The target is a Streptomyces peptidase inhibitor: MKRKLALATGALSLSVTALVGFGPTAQADNGACPANSFCLFQHDNYEGGRAVFTKTTRHLGDHKFSNGVKVGDNASSMINNMGKAVALYEHGDCTGKHYNAAKESSDRDFSNNGFDNIASCLVVS

The starting binder is a nanobody (VHH), numbered sequentially along its chain: DVQLQASGGGSVQAGGSLRLSCVASQNVPHFIGVGWYRQVPGSQRERVALIDDDSTDYAGSVEGRFTISRDNAKNSIYLQMNNLKPEDSAVYYCRAIKKQLYWGQGTQVTVSS

Folding the sequences together gives this model.
């Protein structure tokens, strides 16, 4: 029995559709975190939908990631590009279990801190 | 702005090795989310390997065979790919985040049996 390699990927990899002259639109739903902002991401490793915050925000269940998914109880990673610490809370009224994001920090996987899919409030110090 | 230039792809027989390189256009002392992704036509781009300070993360399908590393003096990120299999054939992209998300141009890896 011969193993066969499909070479169809070669032409598409060089299609330059991802590379040639494209504007910033290729990052519409998965970007970095702006300066002076706190960002939550739906999946670990800063993947999935993104939500951007600049101030204390309660009831994250009323907010949506860039892809339309509800933020509350669905965030798995964060980037804190604020010059201030941000506290995340389990409940929308900023009570319950909490997680402290130091200024200028990031966490690629909230599950390493027992906080995956938990955040429902954020408080900027 | 930052530009990422990926290179080092090519064709190799199954069991062979390749080393991918990604060079940043400026010093990158504080990039996060640094690593390699790959994409086969018709599929979504998938994570291969990430490096964050001294911590690494690998897709299960490549763990033990691929090694990610970086050289801050050369503004470069590397992916050493050993014991390559036909299912590793894809376009490989490097990624980095510094406020904005940056992707390198793809480099094709083709593994023949």
């Amino acid at each position: 029995m011969k193993r066969k390699l499909a070479l169809a990927t070669g032409a598409l990899s060089l299609s330059v559709t991802a590379l040639v002259g494209f504007g910033p639109t290729a990052q519409a739903d998965n970007g970095a975190c702006p300066a002076n902002s706190f960002c939550l991401f739906q999946h670990d490793n800063y993947e999935g939908g993104r939500a951007v915050f600049t101030k204390t925000t309660r009831h994250l269940g009323d907010h949506k990631f860039s892809n339309g998914v509800k933020v509350g109880d669905n965030a798995s990673s964060m980037i804190n590009n604020m010059g201030k610490a941000v506290a995340l809370y389990e409940h929308g009224d900023c009570t319950g279990k909490h997680y402290n994001a130091a200024k200028e920090s990031s966490d690629r996987d909230f599950s390493n801190n027992g906080f995956d899919n938990i955040a429902s409030c954020l408080v900027v110090s | 702005d930052v530009q990422l230039q990926a290179s080092g792809g090519g064709s190799v027989q199954a069991g062979g090795s390749l080393r991918l390189s990604c060079v940043a256009s400026q010093n990158v002392p504080h990039f996060i989310g640094v690593g390699w992704y790959r994409q086969v036509p018709g599929s979504q781009r998938e994570r291969v390997a990430l490096i964050d300070d001294d911590s690494t993360d690998y897709a299960g399908s490549v763990e033990g065979r691929f090694t990610i590393s970086r050289d801050n003096a050369k503004n470069s990120i590397y992916l050493q790919m050993n014991n390559l299999k036909p299912e590793d054939s894809a376009v490989y992209y490097c990624r980095a985040i510094k406020k904005q998300l940056y992707w390198g141009q793809g480099t094709q890896v083709t593994v023949s049996s």

The site spans the target's strand residues I79 and E104 to S106 and its loop residues N30 to A35, N45 to E47, N81 and R108. All structures and binding effects here are predicted from modelled interfaces, not measured. Each mutant is compared with the parent, the best design so far. The first parent cannot be placed reliably on the target.

## Positions 57 and 102

Is binding impaired by D57->G/Y102->D?

Yes, it is predicted to be. CDR2 loses an acid and CDR3 trades an aromatic ring for one. Neither design docks convincingly, so contacts offer no explanation. The parent stays.

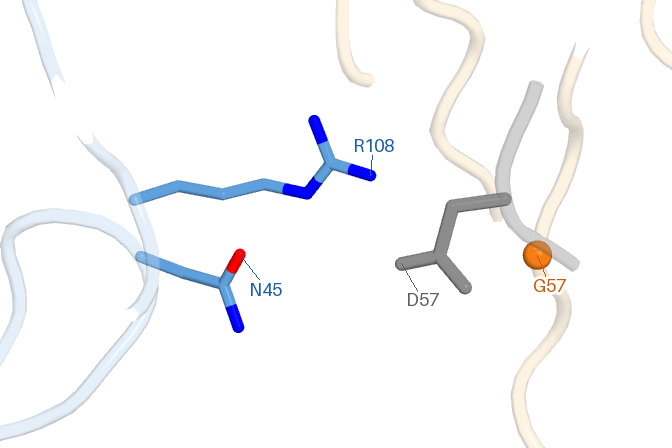
D57->G near target N45 and R108, with the old side chain gray, the new one orange and target residues blue. Each close-up shows one of several predicted models, with close polar atoms joined by dashes; the text follows the consensus of the predictions, so the two can differ.

## Positions 95 and 97

Does R95->A/I97->E impair binding to the target?

Yes, modelled binding is impaired, and both mutations are dropped. CDR3 becomes more negative and loses a hydrophobic side chain, but without a dependable pose the cause is unclear.

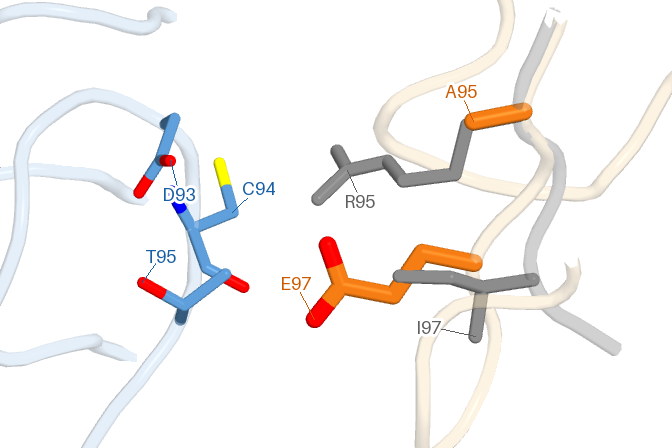
R95->A/I97->E near target D93, C94 and T95, with the parent laid onto the new pose.

## Position 34

What does V34->M do to target engagement?

It probably weakens it. A longer, more flexible side chain in CDR1 leaves the placement just as uncertain, and valine stays.

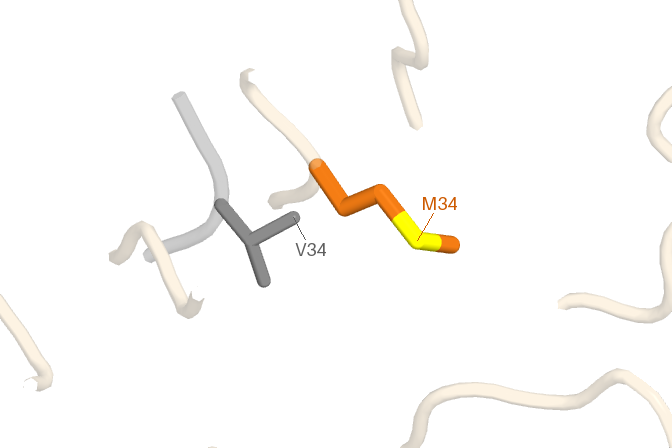
V34->M, with no target residue close enough to draw.

## Position 55

Does S55->G make the association less stable?

Yes, less stable by prediction. Glycine removes a hydroxyl and may loosen CDR2, though there are no trustworthy contacts to compare. Serine is kept.

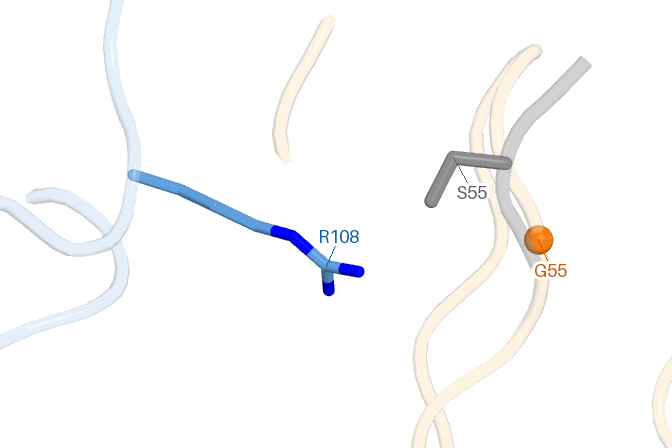
S55->G near target R108.

## Positions 32 and 99

Is I32->H/K99->Y a help, a hindrance or neither?

A predicted help, and this mutant becomes the parent. A credible pose emerges. In CDR1, H32 rests against target I79, S105 and S106 and hydrogen-bonds to N81 and S106. In CDR3, Y99 lies against target A35 and N81. Rings with polar groups plausibly suit this partly polar surface, although the two contributions cannot be separated.

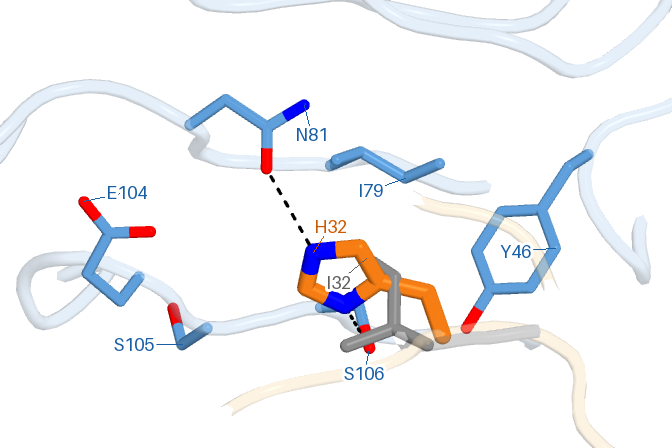
I32->H among target Y46, I79, N81 and E104 to S106.

## Positions 54 and 101

Is binding impaired by D54->Q/L101->E?

Not at all; it is predicted to improve, and both mutations carry forward. The contacts say little about why. CDR2 position 54 has no lasting partner before or after. In CDR3, L101 grazes target N30 and A32, while E101 grazes Q27 and N30 in a shifted pose.

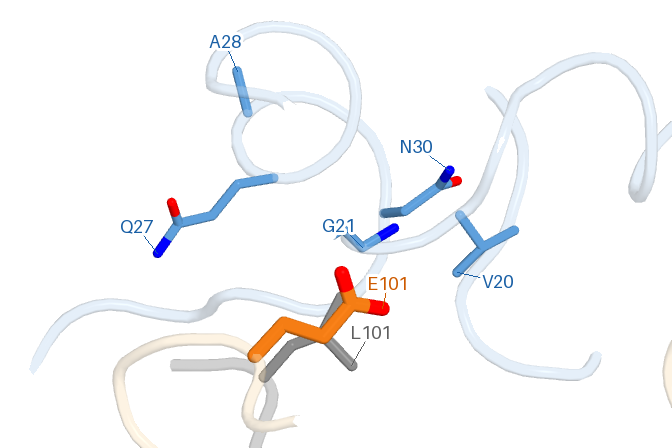
L101->E near target V20, G21, Q27, A28 and N30.

## Positions 50 and 56

Does L50->H/T56->N impair binding?

Yes, in the model, so the parent stands. In CDR2, L50 leans on target N45, whereas H50 meets R108 instead. Position 56 only brushes R108 either way. The binder moves and its H30 leaves target E104, so the cost may lie in the repositioning.

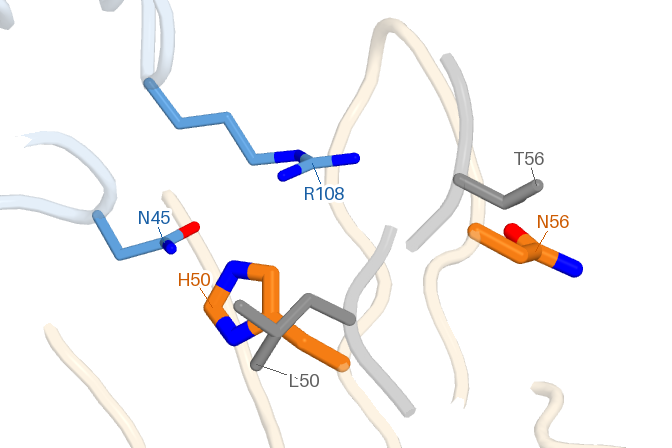
L50->H/T56->N beside target N45 and R108.

## Positions 30 and 32

What follows for engagement from H30->N/H32->Q?

Probably weaker engagement, and both CDR1 histidines stay. The binder's N30 lacks H30's contact with target E104. Q32 still hydrogen-bonds to target S106 and now meets Y46, but gives up I79, S105 and N81. As the pose shifts, binder K98 also loses its backbone hydrogen bond to N81. An amide seems to replace only part of what the ring does, though either mutation could be responsible.

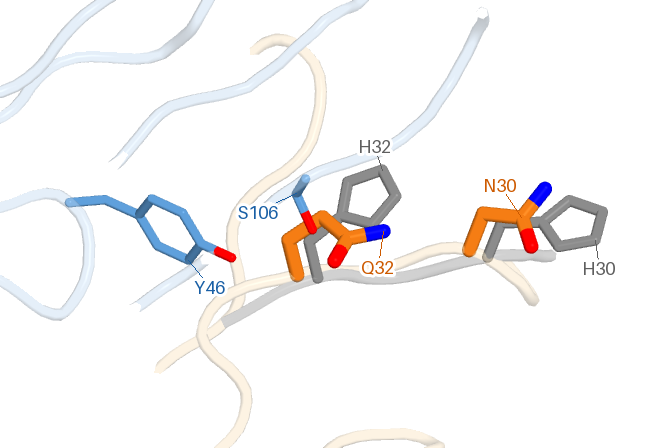
H30->N/H32->Q near target Y46 and S106, with the parent laid onto the new pose.

## Positions 52 and 99

Does D52->P/Y99->L destabilize the association?

Yes, the computed association is far less stable, and the mutant is discarded. In the parent, D52 of CDR2 forms a salt bridge with target R108, and Y99 covers target P34, A35 and N81. The mutant has no reliable placement. Losing the charge, constraining the backbone with proline or removing the ring could each contribute.

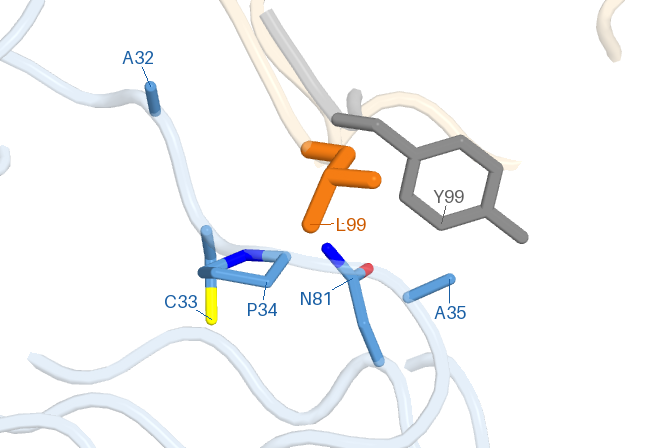
Y99->L near target A32 to A35 and N81, with the mutant laid onto the parent's pose.

## Position 50

What is the verdict on L50->S: help, hindrance or neither?

A hindrance, by prediction, so leucine stays. Serine replaces the packing against target N45 with a hydrogen bond, and the binder resettles. Its Y37 and R95 gain polar links to target E47, and Y99 gains a backbone bond to target C33, but H30 and K98 both lose target E104. The new bonds apparently do not repay the lost packing and salt bridge.

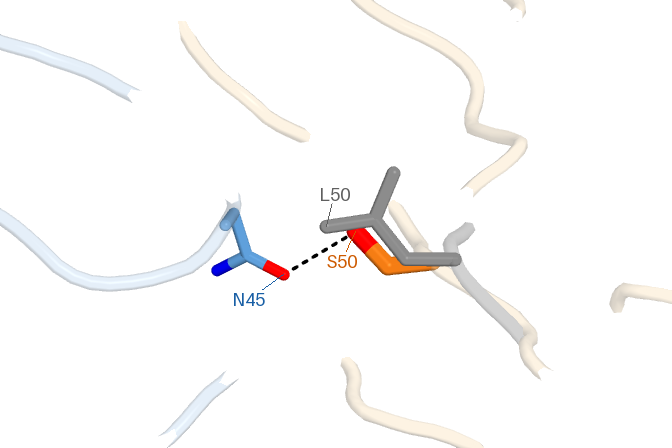
L50->S beside target N45.

## Position 101

Is binding impaired by E101->F?

No, predicted binding is greatly enhanced, making this the new parent. Where glutamate only skims target Q27 and N30, phenylalanine nestles against N30, A32 and Y46 and forms a backbone hydrogen bond with N30. Binder Y99 gains a backbone bond to target C33, and framework R47 gains a salt bridge to target E47, although H30 lets go of E104. The ring likely fills a surface that glutamate cannot, holding CDR3 against the target's loop.

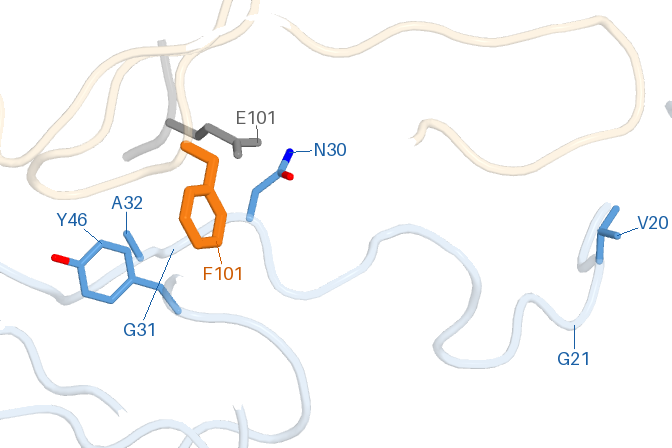
E101->F among target V20, G21, N30 to A32 and Y46.

## Positions 52 and 99 again

Does D52->N/Y99->G impair binding?

Yes, severely in the model, and neither is kept. Asparagine resembles aspartate but lacks the charge for a salt bridge to target R108. Glycine removes the ring that lies on target A35 and N81, and may loosen the backbone that bonds to A32 and C33. No credible pose remains, and either loss might be the cause.

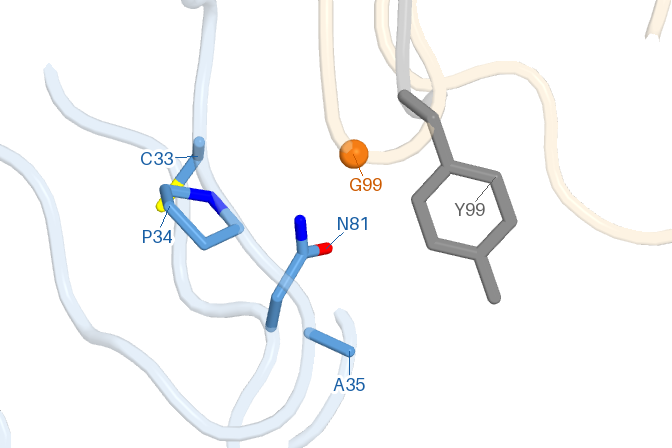
Y99->G near target C33, P34, A35 and N81.

## Position 98

What is the expected consequence of K98->G?

Probably much weaker engagement, so lysine stays. In CDR3, K98 makes a salt bridge with target E104 and a backbone hydrogen bond to N81. Glycine keeps neither and only brushes target A32, C33 and N81. In the shifted pose, new hydrogen bonds from binder H30 to target E104 and binder Y37 to target E47 do not compensate. Both the charge and a steadier backbone may matter.

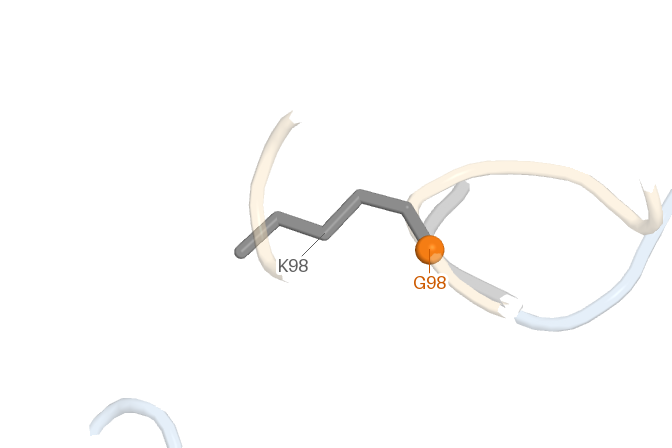
K98->G, with the parent laid onto the new pose and no target residue close enough to draw.

## Positions 57 and 99

Does D57->K/Y99->G make the association less stable?

Yes, it is predicted to be far less stable, and the parent is retained. Binder D57 lightly touches target N45 and R108, where lysine could be repelled by the arginine. Glycine again strips away the ring that meets target A35 and N81. The pose becomes unreliable, as with the earlier Y99->G mutant, which casts suspicion on that mutation without isolating it.

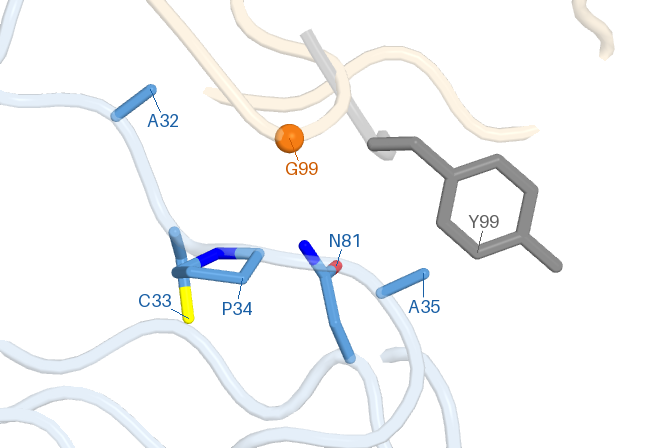
Y99->G near target A32 to A35 and N81.

## Positions 98 and 99

Does K98->V/Y99->F help, hinder or do neither?

It hinders greatly, by prediction, and is set aside. Valine cannot form the salt bridge to target E104, while phenylalanine keeps the ring but lacks the hydroxyl. The mutant no longer docks convincingly. Given the K98->G result, losing lysine may be enough, but F99 could contribute.

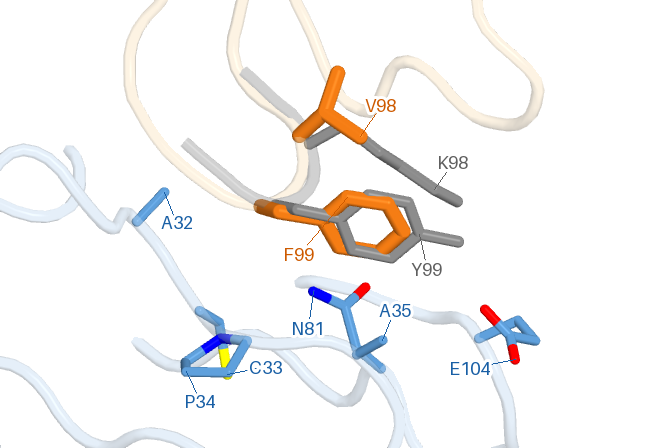
K98->V/Y99->F near target A32 to A35, N81 and E104, with the mutant laid onto the parent's pose.

## Positions 99 and 101

Is binding impaired by Y99->F/F101->L?

Yes, modelled binding is heavily impaired, and the parent stays. F99 still lies against target A35 and N81, but the pose shifts and its backbone bonds to A32 and C33 disappear. L101 merely skims target N30, G31 and A32, without F101's backbone bond or Y46 contact. Hydrophobicity alone may not suffice at 101, though the missing hydroxyl at 99 could also count.

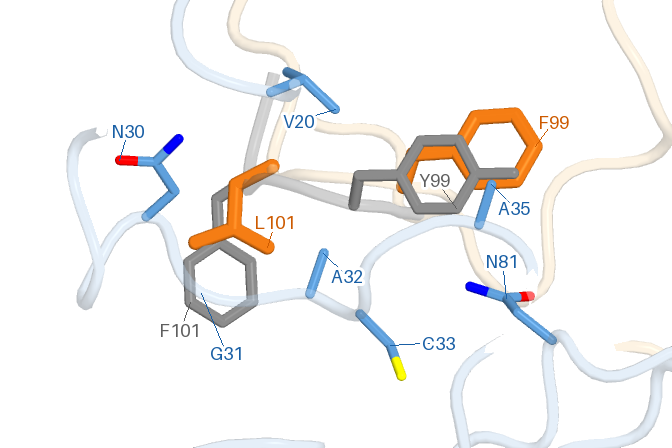
Y99->F/F101->L near target V20, N30 to C33, A35 and N81, with the parent laid onto the new pose.

## Position 57

Does D57->S impair binding?

Yes, predicted binding is impaired, so aspartate remains. Both side chains sit at the fringe of target N45 and R108, and the contacts do not explain the difference. A loose attraction between the acid and the arginine is one possibility.

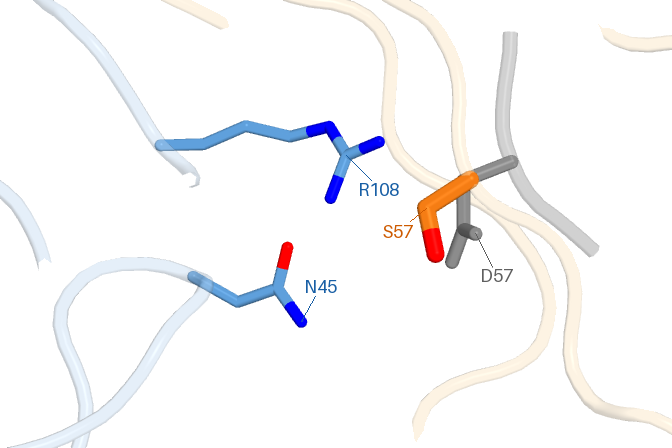
D57->S near target N45 and R108.

## What the target favors

The best design carries I32->H/D54->Q/K99->Y/L101->F. It is predicted to bind far better than the start, with moderate confidence in its interface.

Its sequence is: DVQLQASGGGSVQAGGSLRLSCVASQNVPHFHGVGWYRQVPGSQRERVALIDDQSTDYAGSVEGRFTISRDNAKNSIYLQMNNLKPEDSAVYYCRAIKYQFYWGQGTQVTVSS

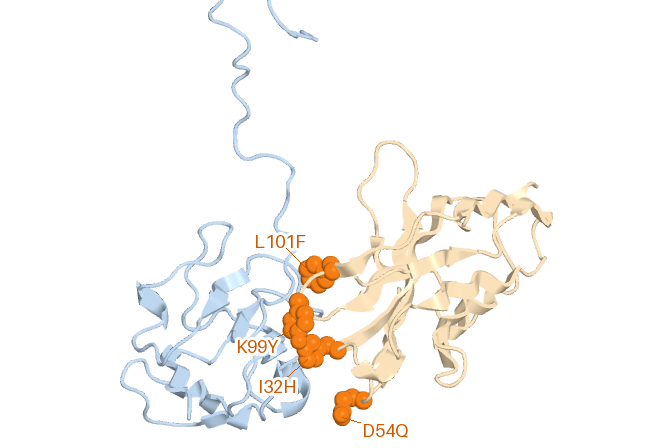
The final complex, with the target pale blue, the binder pale orange and the side chains that differ from the start as orange spheres.

The predictions favor a CDR3 whose backbone pairs with target N30, A32 and C33. It wants a phenylalanine ring at 101 against target N30, A32 and Y46, and a positive lysine at 98 facing target E104. These two have the clearest support from single mutations. Tyrosine at 99, against target A35 and N81, and histidine at 32, against I79, N81, S105 and S106, are also favored, though tested only in pairs.

Around that core, the models favor leucine at 50 against target N45, and acids at 52 and 57 near target R108. Binder S55 hydrogen-bonds to R108, binder R47 pairs with target E47, and binder I97 rests on target Y46.

The predictions argue against glycine at 98 or 99, shrinking the rings at 99 and 101, removing the charges that face target E104 and R108, and trading leucine's packing at 50 for a polar side chain.